Side-chain swaps in a minibinder against a DUF4145 protein

The target was a DUF4145 domain-containing protein from Hyphomonadaceae.

Target sequence: MLAGSAVDAMLKAKGYTENSLYERINKAAEDSIITSDMAEWAHSVRLGSNRPRHADNYDPHVTAEQAAQACEFVKVLGQVLFELPSKIAAGKCAAEALDSDDD

Starting binder sequence: SIEELKKAAEKALRDYRKYALDKKKARKAQKEFFRAIDKLYEIAVELIDENLFKFLDERLDEFFALTKEAREKRKAARQ

All structures and binding outcomes described here were estimated by computation, and none was measured.

The first variant, F34L, was predicted to weaken binding. In the starting design, the first parent, Phe34 of the binder's second helix lay against the target's Ile88, Gly91 and Lys92. Glycine leaves a shallow patch on a helix, which a broad ring may cover better than leucine does. The variant could not be placed reliably on the target, and Phe34 stayed.

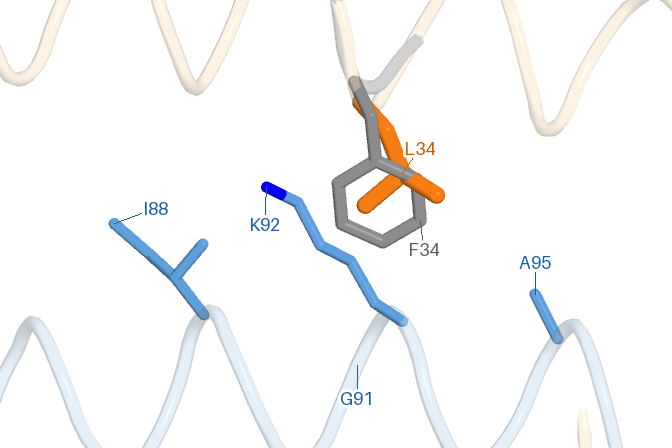
F34L near target Ile88, Gly91, Lys92 and Ala95, with the old side chain gray, the new one orange and target residues blue. In every panel, a dashed line is a polar contact in that particular model; the description keeps to bonds found in a majority of the models.

R27G also ranked lower than the parent. The binder's Arg27, on the same helix, had formed a salt bridge with target Asp99, and the variant's position was uncertain. Glycine removes the charge and tends to destabilize helices, so either effect could have mattered.

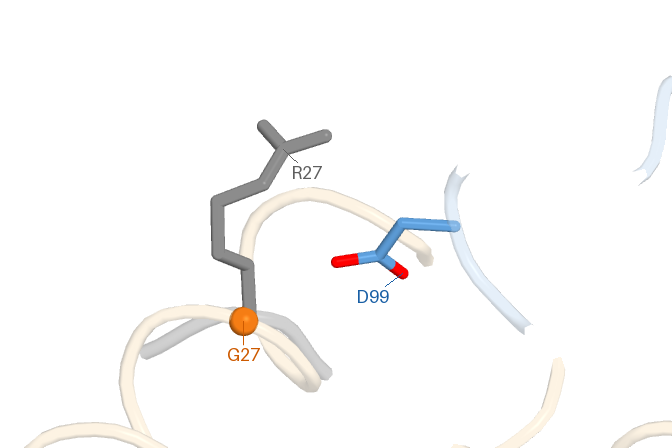
R27G beside the target's Asp99.

E50M/F64L, a pair of swaps in the third helix, was predicted to strengthen binding and became the parent. Binder Glu50 had sat close to target Glu72, another negative charge, whereas the neutral Met50 rested against target Lys75 and Val76. Binder Phe64 had covered target Lys87, Ala90, Gly91 and Ala94, while the smaller Leu64 reached only Gly91. Relief of charge repulsion is a plausible source of the gain, but neither swap was tested alone.

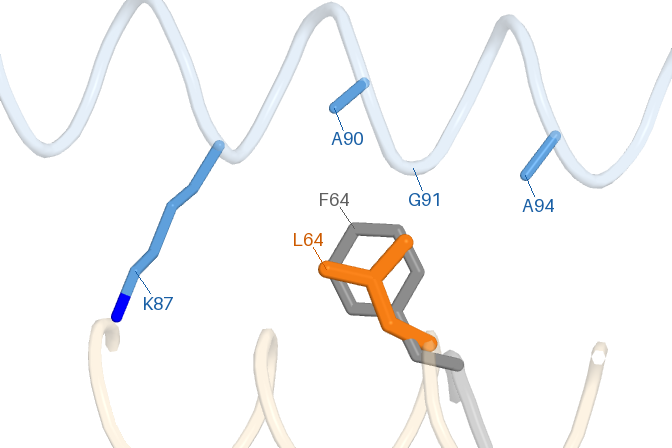
F64L with target Lys87, Ala90, Gly91 and Ala94.

L60Y scored far below this new parent. Leu60, in the binder's third helix, had nestled against target Lys87 and Ile88. The tyrosine variant gave no dependable model of the complex, but a larger, rigid ring with a polar tip may have fitted poorly in a space suited to leucine.

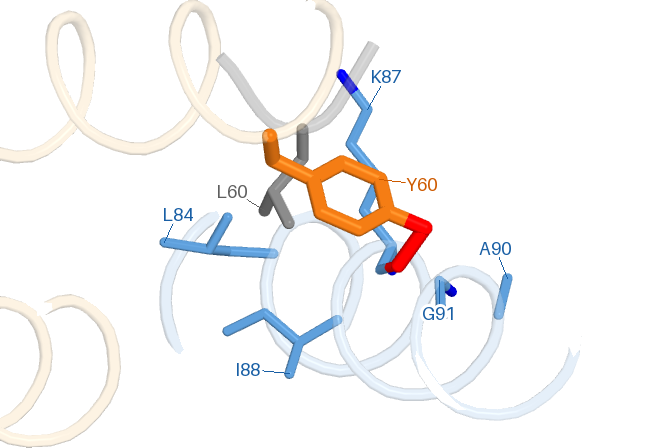
L60Y among target Leu84, Lys87, Ile88, Ala90 and Gly91.

With V45R, predicted binding was about unchanged. Val45, late in the binder's second helix, had touched target Val80. Arginine kept that contact and added hydrogen bonds to the backbone of Ser32 and Ile33 in a target loop. The extra bonds brought no evident benefit here, and the swap was not kept.

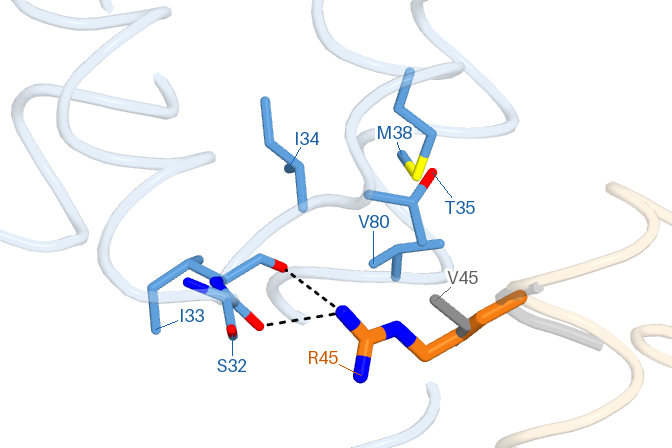
V45R with target Ser32, Ile33, Ile34, Thr35, Met38 and Val80.

K23T/L56I/R74F was computed to be strongly unfavorable. The binder's Lys23, in the second helix, and Arg74, in the third, had formed salt bridges with Asp103 and Asp102, respectively, in the target's acidic tail. Arg74 had also touched target Leu98, and binder Leu56 had met target Leu84. Losing positive charge near the tail may have hurt, as may the altered branching at 56. With no reliable placement, the effects could not be separated.

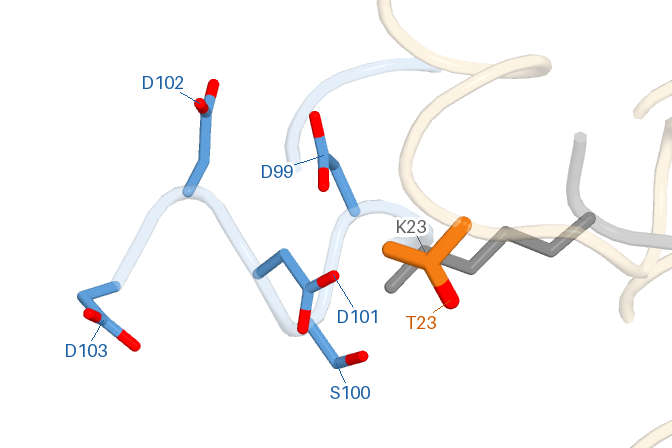
K23T beside the target's tail, from Asp99 to Asp103.

Y41G/M50I/R74F was predicted to bind much more weakly. Tyr41, in the binder's second helix, had lain against target Leu84, Pro85 and Ile88 and hydrogen-bonded to the backbone of Val80. Glycine would leave that nonpolar patch uncovered. However, the variant also reshaped the binder side chain facing target Lys75 and Val76 and removed the charge that paired with Asp102. Its binding arrangement was unresolved, and no single swap could be blamed.

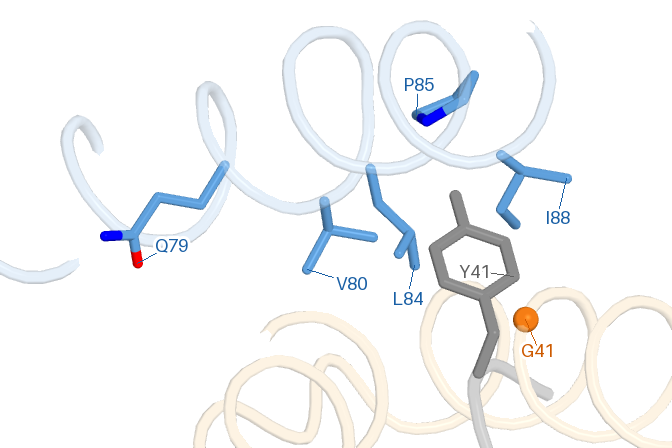
Y41G with target Gln79, Val80, Leu84, Pro85 and Ile88.

Y16L ranked level with the parent and was not adopted. Tyr16, in the binder's first helix, had only grazed target Ala95 and Leu98. Leucine made no lasting contact, and binder Leu64 also lost its contact with target Gly91. These contacts apparently contributed little.

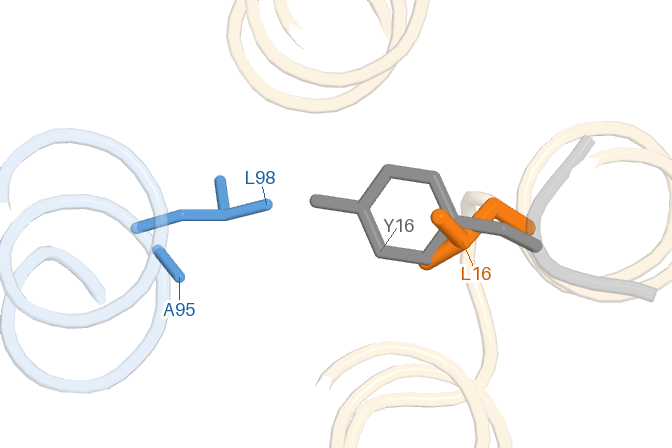
Y16L near target Ala95 and Leu98.

Y41D/L60V/R74K ranked far lower than the parent. Aspartate put a charge where the binder's Tyr41 had covered target Leu84, Pro85 and Ile88, and burying an unpaired charge is generally costly. Valine shortened the side chain facing target Lys87 and Ile88, while lysine preserved the positive charge near Asp102. The first two swaps were the likelier causes on chemical grounds, although no trustworthy model of the complex emerged.

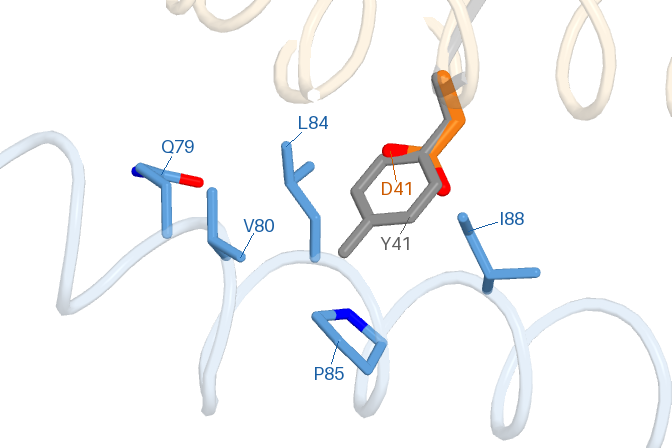
Y41D laid onto the parent's pose, with target Gln79, Val80, Leu84, Pro85 and Ile88.

K23H/R74K made little difference to predicted binding, so the parent stayed. Binder His23 lacked the salt bridge to target Asp103 but touched and hydrogen-bonded to Asp102. Binder Lys74 kept the Asp102 salt bridge and the Leu98 contact, adding a hydrogen bond to the Leu98 backbone. Elsewhere, binder Leu64 gained target Ala90, and binder Arg71 lost target Leu98. The tail seemed to accept alternative polar partners, which also suggested that R74K was not the main problem in the preceding variant.

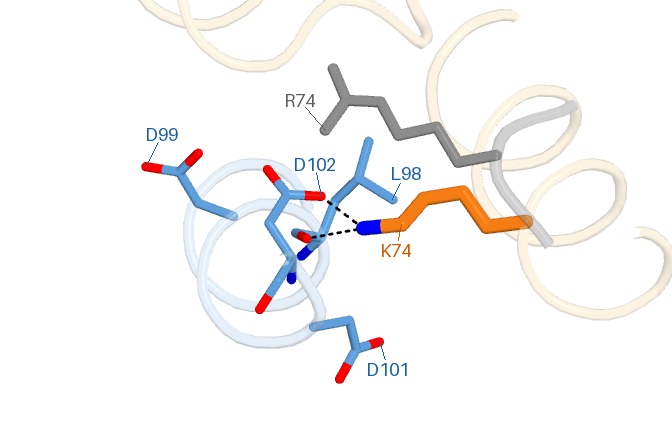
R74K with target Leu98, Asp99, Asp101 and Asp102.

Y41F scored above the parent and replaced it. Removing the hydroxyl cost the binder its hydrogen bond to the backbone of target Val80, but the ring still covered Leu84, Pro85 and Ile88 and now lay against Val80 too. A hydroxyl sheds water on entering an interface, and its hydrogen bond may not repay that cost. This patch appeared to prefer a wholly nonpolar ring, consistent with the poor rankings of the variants carrying glycine or aspartate here.

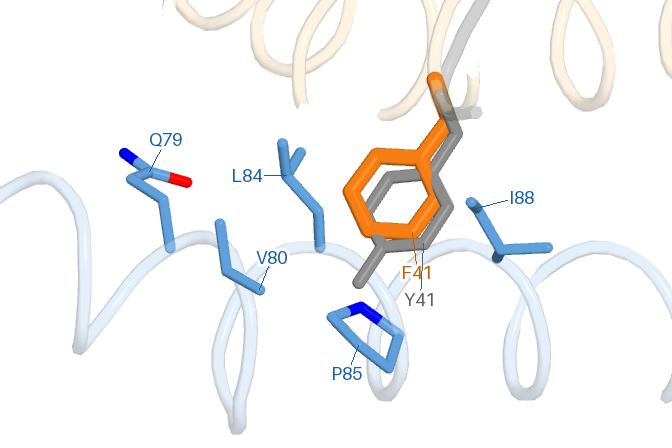
Y41F with target Gln79, Val80, Leu84, Pro85 and Ile88.

F53K/L60R/A70K was predicted to weaken binding greatly. Along the binder's third helix, Phe53 had contacted target Gln79, Val80 and Leu84, Leu60 had met Lys87 and Ile88, and Ala70 had brushed Leu98. All three became positively charged, and the variant found no convincing position on the target. Charges facing nonpolar surface, with Arg60 also near target Lys87, could explain the loss, though their shares were unknown.

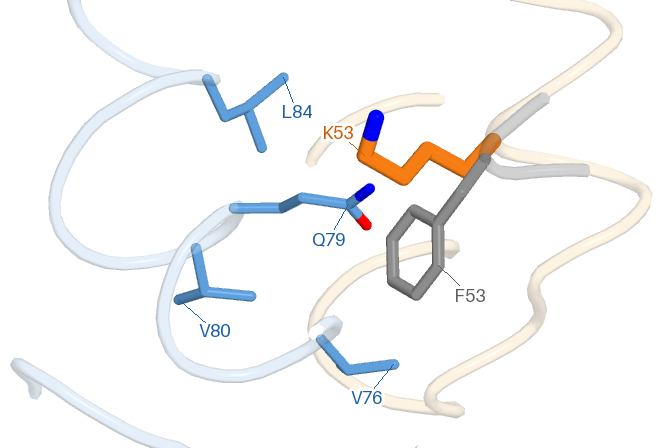
F53K with target Val76, Gln79, Val80 and Leu84.

E46Q was computed to be roughly neutral and was set aside. Glu46, in the binder's second helix, had made no persistent contact, and glutamine only skimmed target Thr35. Charge at this peripheral position seemed to matter little.

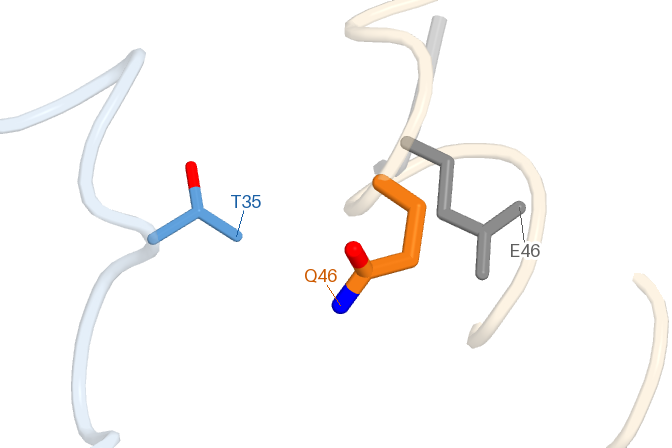
E46Q near the target's Thr35.

For L60S, the prediction was much weaker binding. The binder's small, polar serine scarcely reached target Lys87 and Ile88, which leucine had covered. Binder Phe41 also lost Ile88, although binder Asp61 gained a close contact with Lys87. Since both tyrosine and serine had fared badly as single swaps, position 60 appeared to need a nonpolar side chain of about leucine's size. The combinations containing valine or arginine fitted that reading.

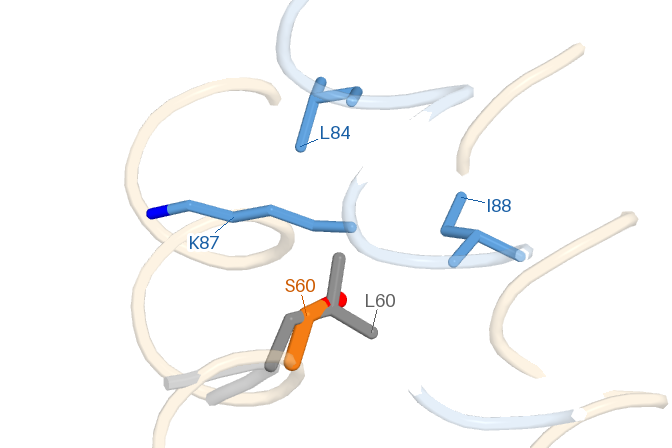
L60S with target Leu84, Lys87 and Ile88.

V45R, now made in the parent carrying Phe41, was predicted to bind more tightly and was carried forward. As before, the binder's arginine kept valine's contact with target Val80 and hydrogen-bonded to the backbone of Ser32 and Ile33. This time binder Ile48, in the adjoining loop, also gained contacts with target Asp37 and Met38. The two parents differed only at position 41, so Phe41 may have allowed this end of the binder to settle more closely. A swap's predicted value can depend on its neighbors.

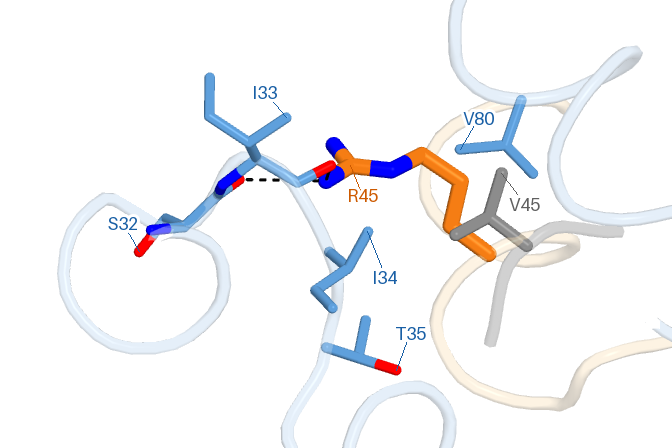
V45R with target Ser32, Ile33, Ile34, Thr35 and Val80.

E46Q/F53M/T67N ranked higher than the parent and was kept. Binder Gln46, like the glutamate before it, lightly touched target Thr35 and Asp37. Binder Met53 held target Val80 and Leu84 but gave up phenylalanine's contacts with Val76 and Gln79. Binder Asn67, in the third helix, retained threonine's contact with target Ala94 and hydrogen-bonded to its backbone, while losing Leu98.

Contacts shifted elsewhere too. The binder's Arg27 gained close contact with target Asp99, Arg45 with Thr35, and Arg74 a hydrogen bond to the Leu98 backbone. Binder Phe34 lost target Ile88, and binder Leu64 lost Ala90 and Gly91. E46Q had been neutral in an earlier parent, which pointed tentatively to the other swaps, but none could be credited individually.

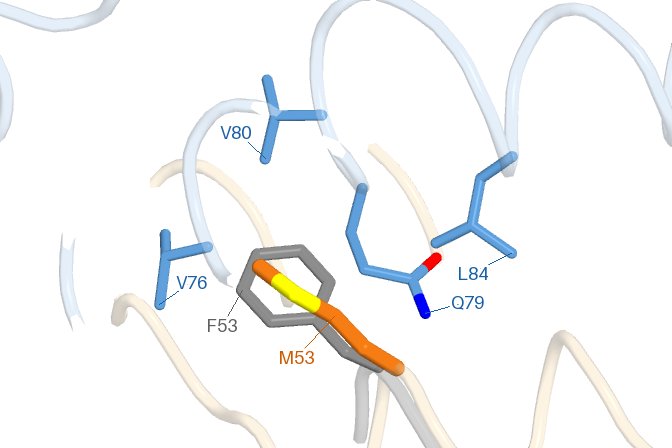
F53M with target Val76, Gln79, Val80 and Leu84.

That variant was the best design overall. It carried Y41F/V45R/E46Q/E50M/F53M/F64L/T67N, ranked far above the start and had a confidently predicted interface.

Final binder sequence: SIEELKKAAEKALRDYRKYALDKKKARKAQKEFFRAIDKLFEIARQLIDMNLMKFLDERLDEFLALNKEAREKRKAARQ

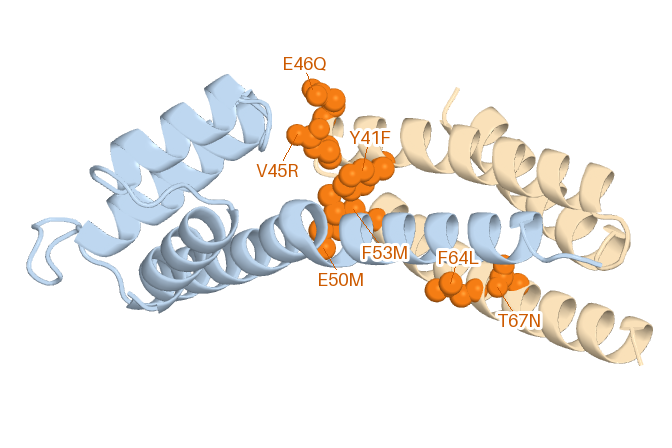
The final complex, with the target pale blue, the binder pale orange and side chains that differ from the start as orange spheres.

Taken together, the predictions favored a nonpolar center on the binder, covering target Val80, Leu84, Pro85 and Ile88. The clearest preferences there were phenylalanine at binder position 41 and leucine at 60, with Ile37, Met53 and Leu56 completing the surface. Farther along, phenylalanine at 34 was preferred to leucine over target Gly91 and Lys92. At the other end, the best design placed binder Ile48 and the uncharged Met50 against target Val76.

Around this center, the predictions favored polar side chains with suitable partners: arginine at binder position 27 for target Asp99 and, with Phe41 present, arginine at 45 for the backbone of Ser32 and Ile33. The best design also paired binder Asp38 with target Lys92, Asp57 and Asp61 with Lys87, and Asn67 with the Ala94 backbone, though none of these was tested alone. Binder positions 23 and 74, facing the acidic tail, tolerated histidine and lysine together, while 16 and 46 seemed to matter little.

The changes to avoid, according to these predictions, were enlarging or shrinking binder Leu60 and replacing Arg27 with glycine. On the less direct evidence of combined swaps, they also included leaving gaps or placing charges in the nonpolar center, removing positive charge near the tail, and putting an acidic side chain beside target Glu72.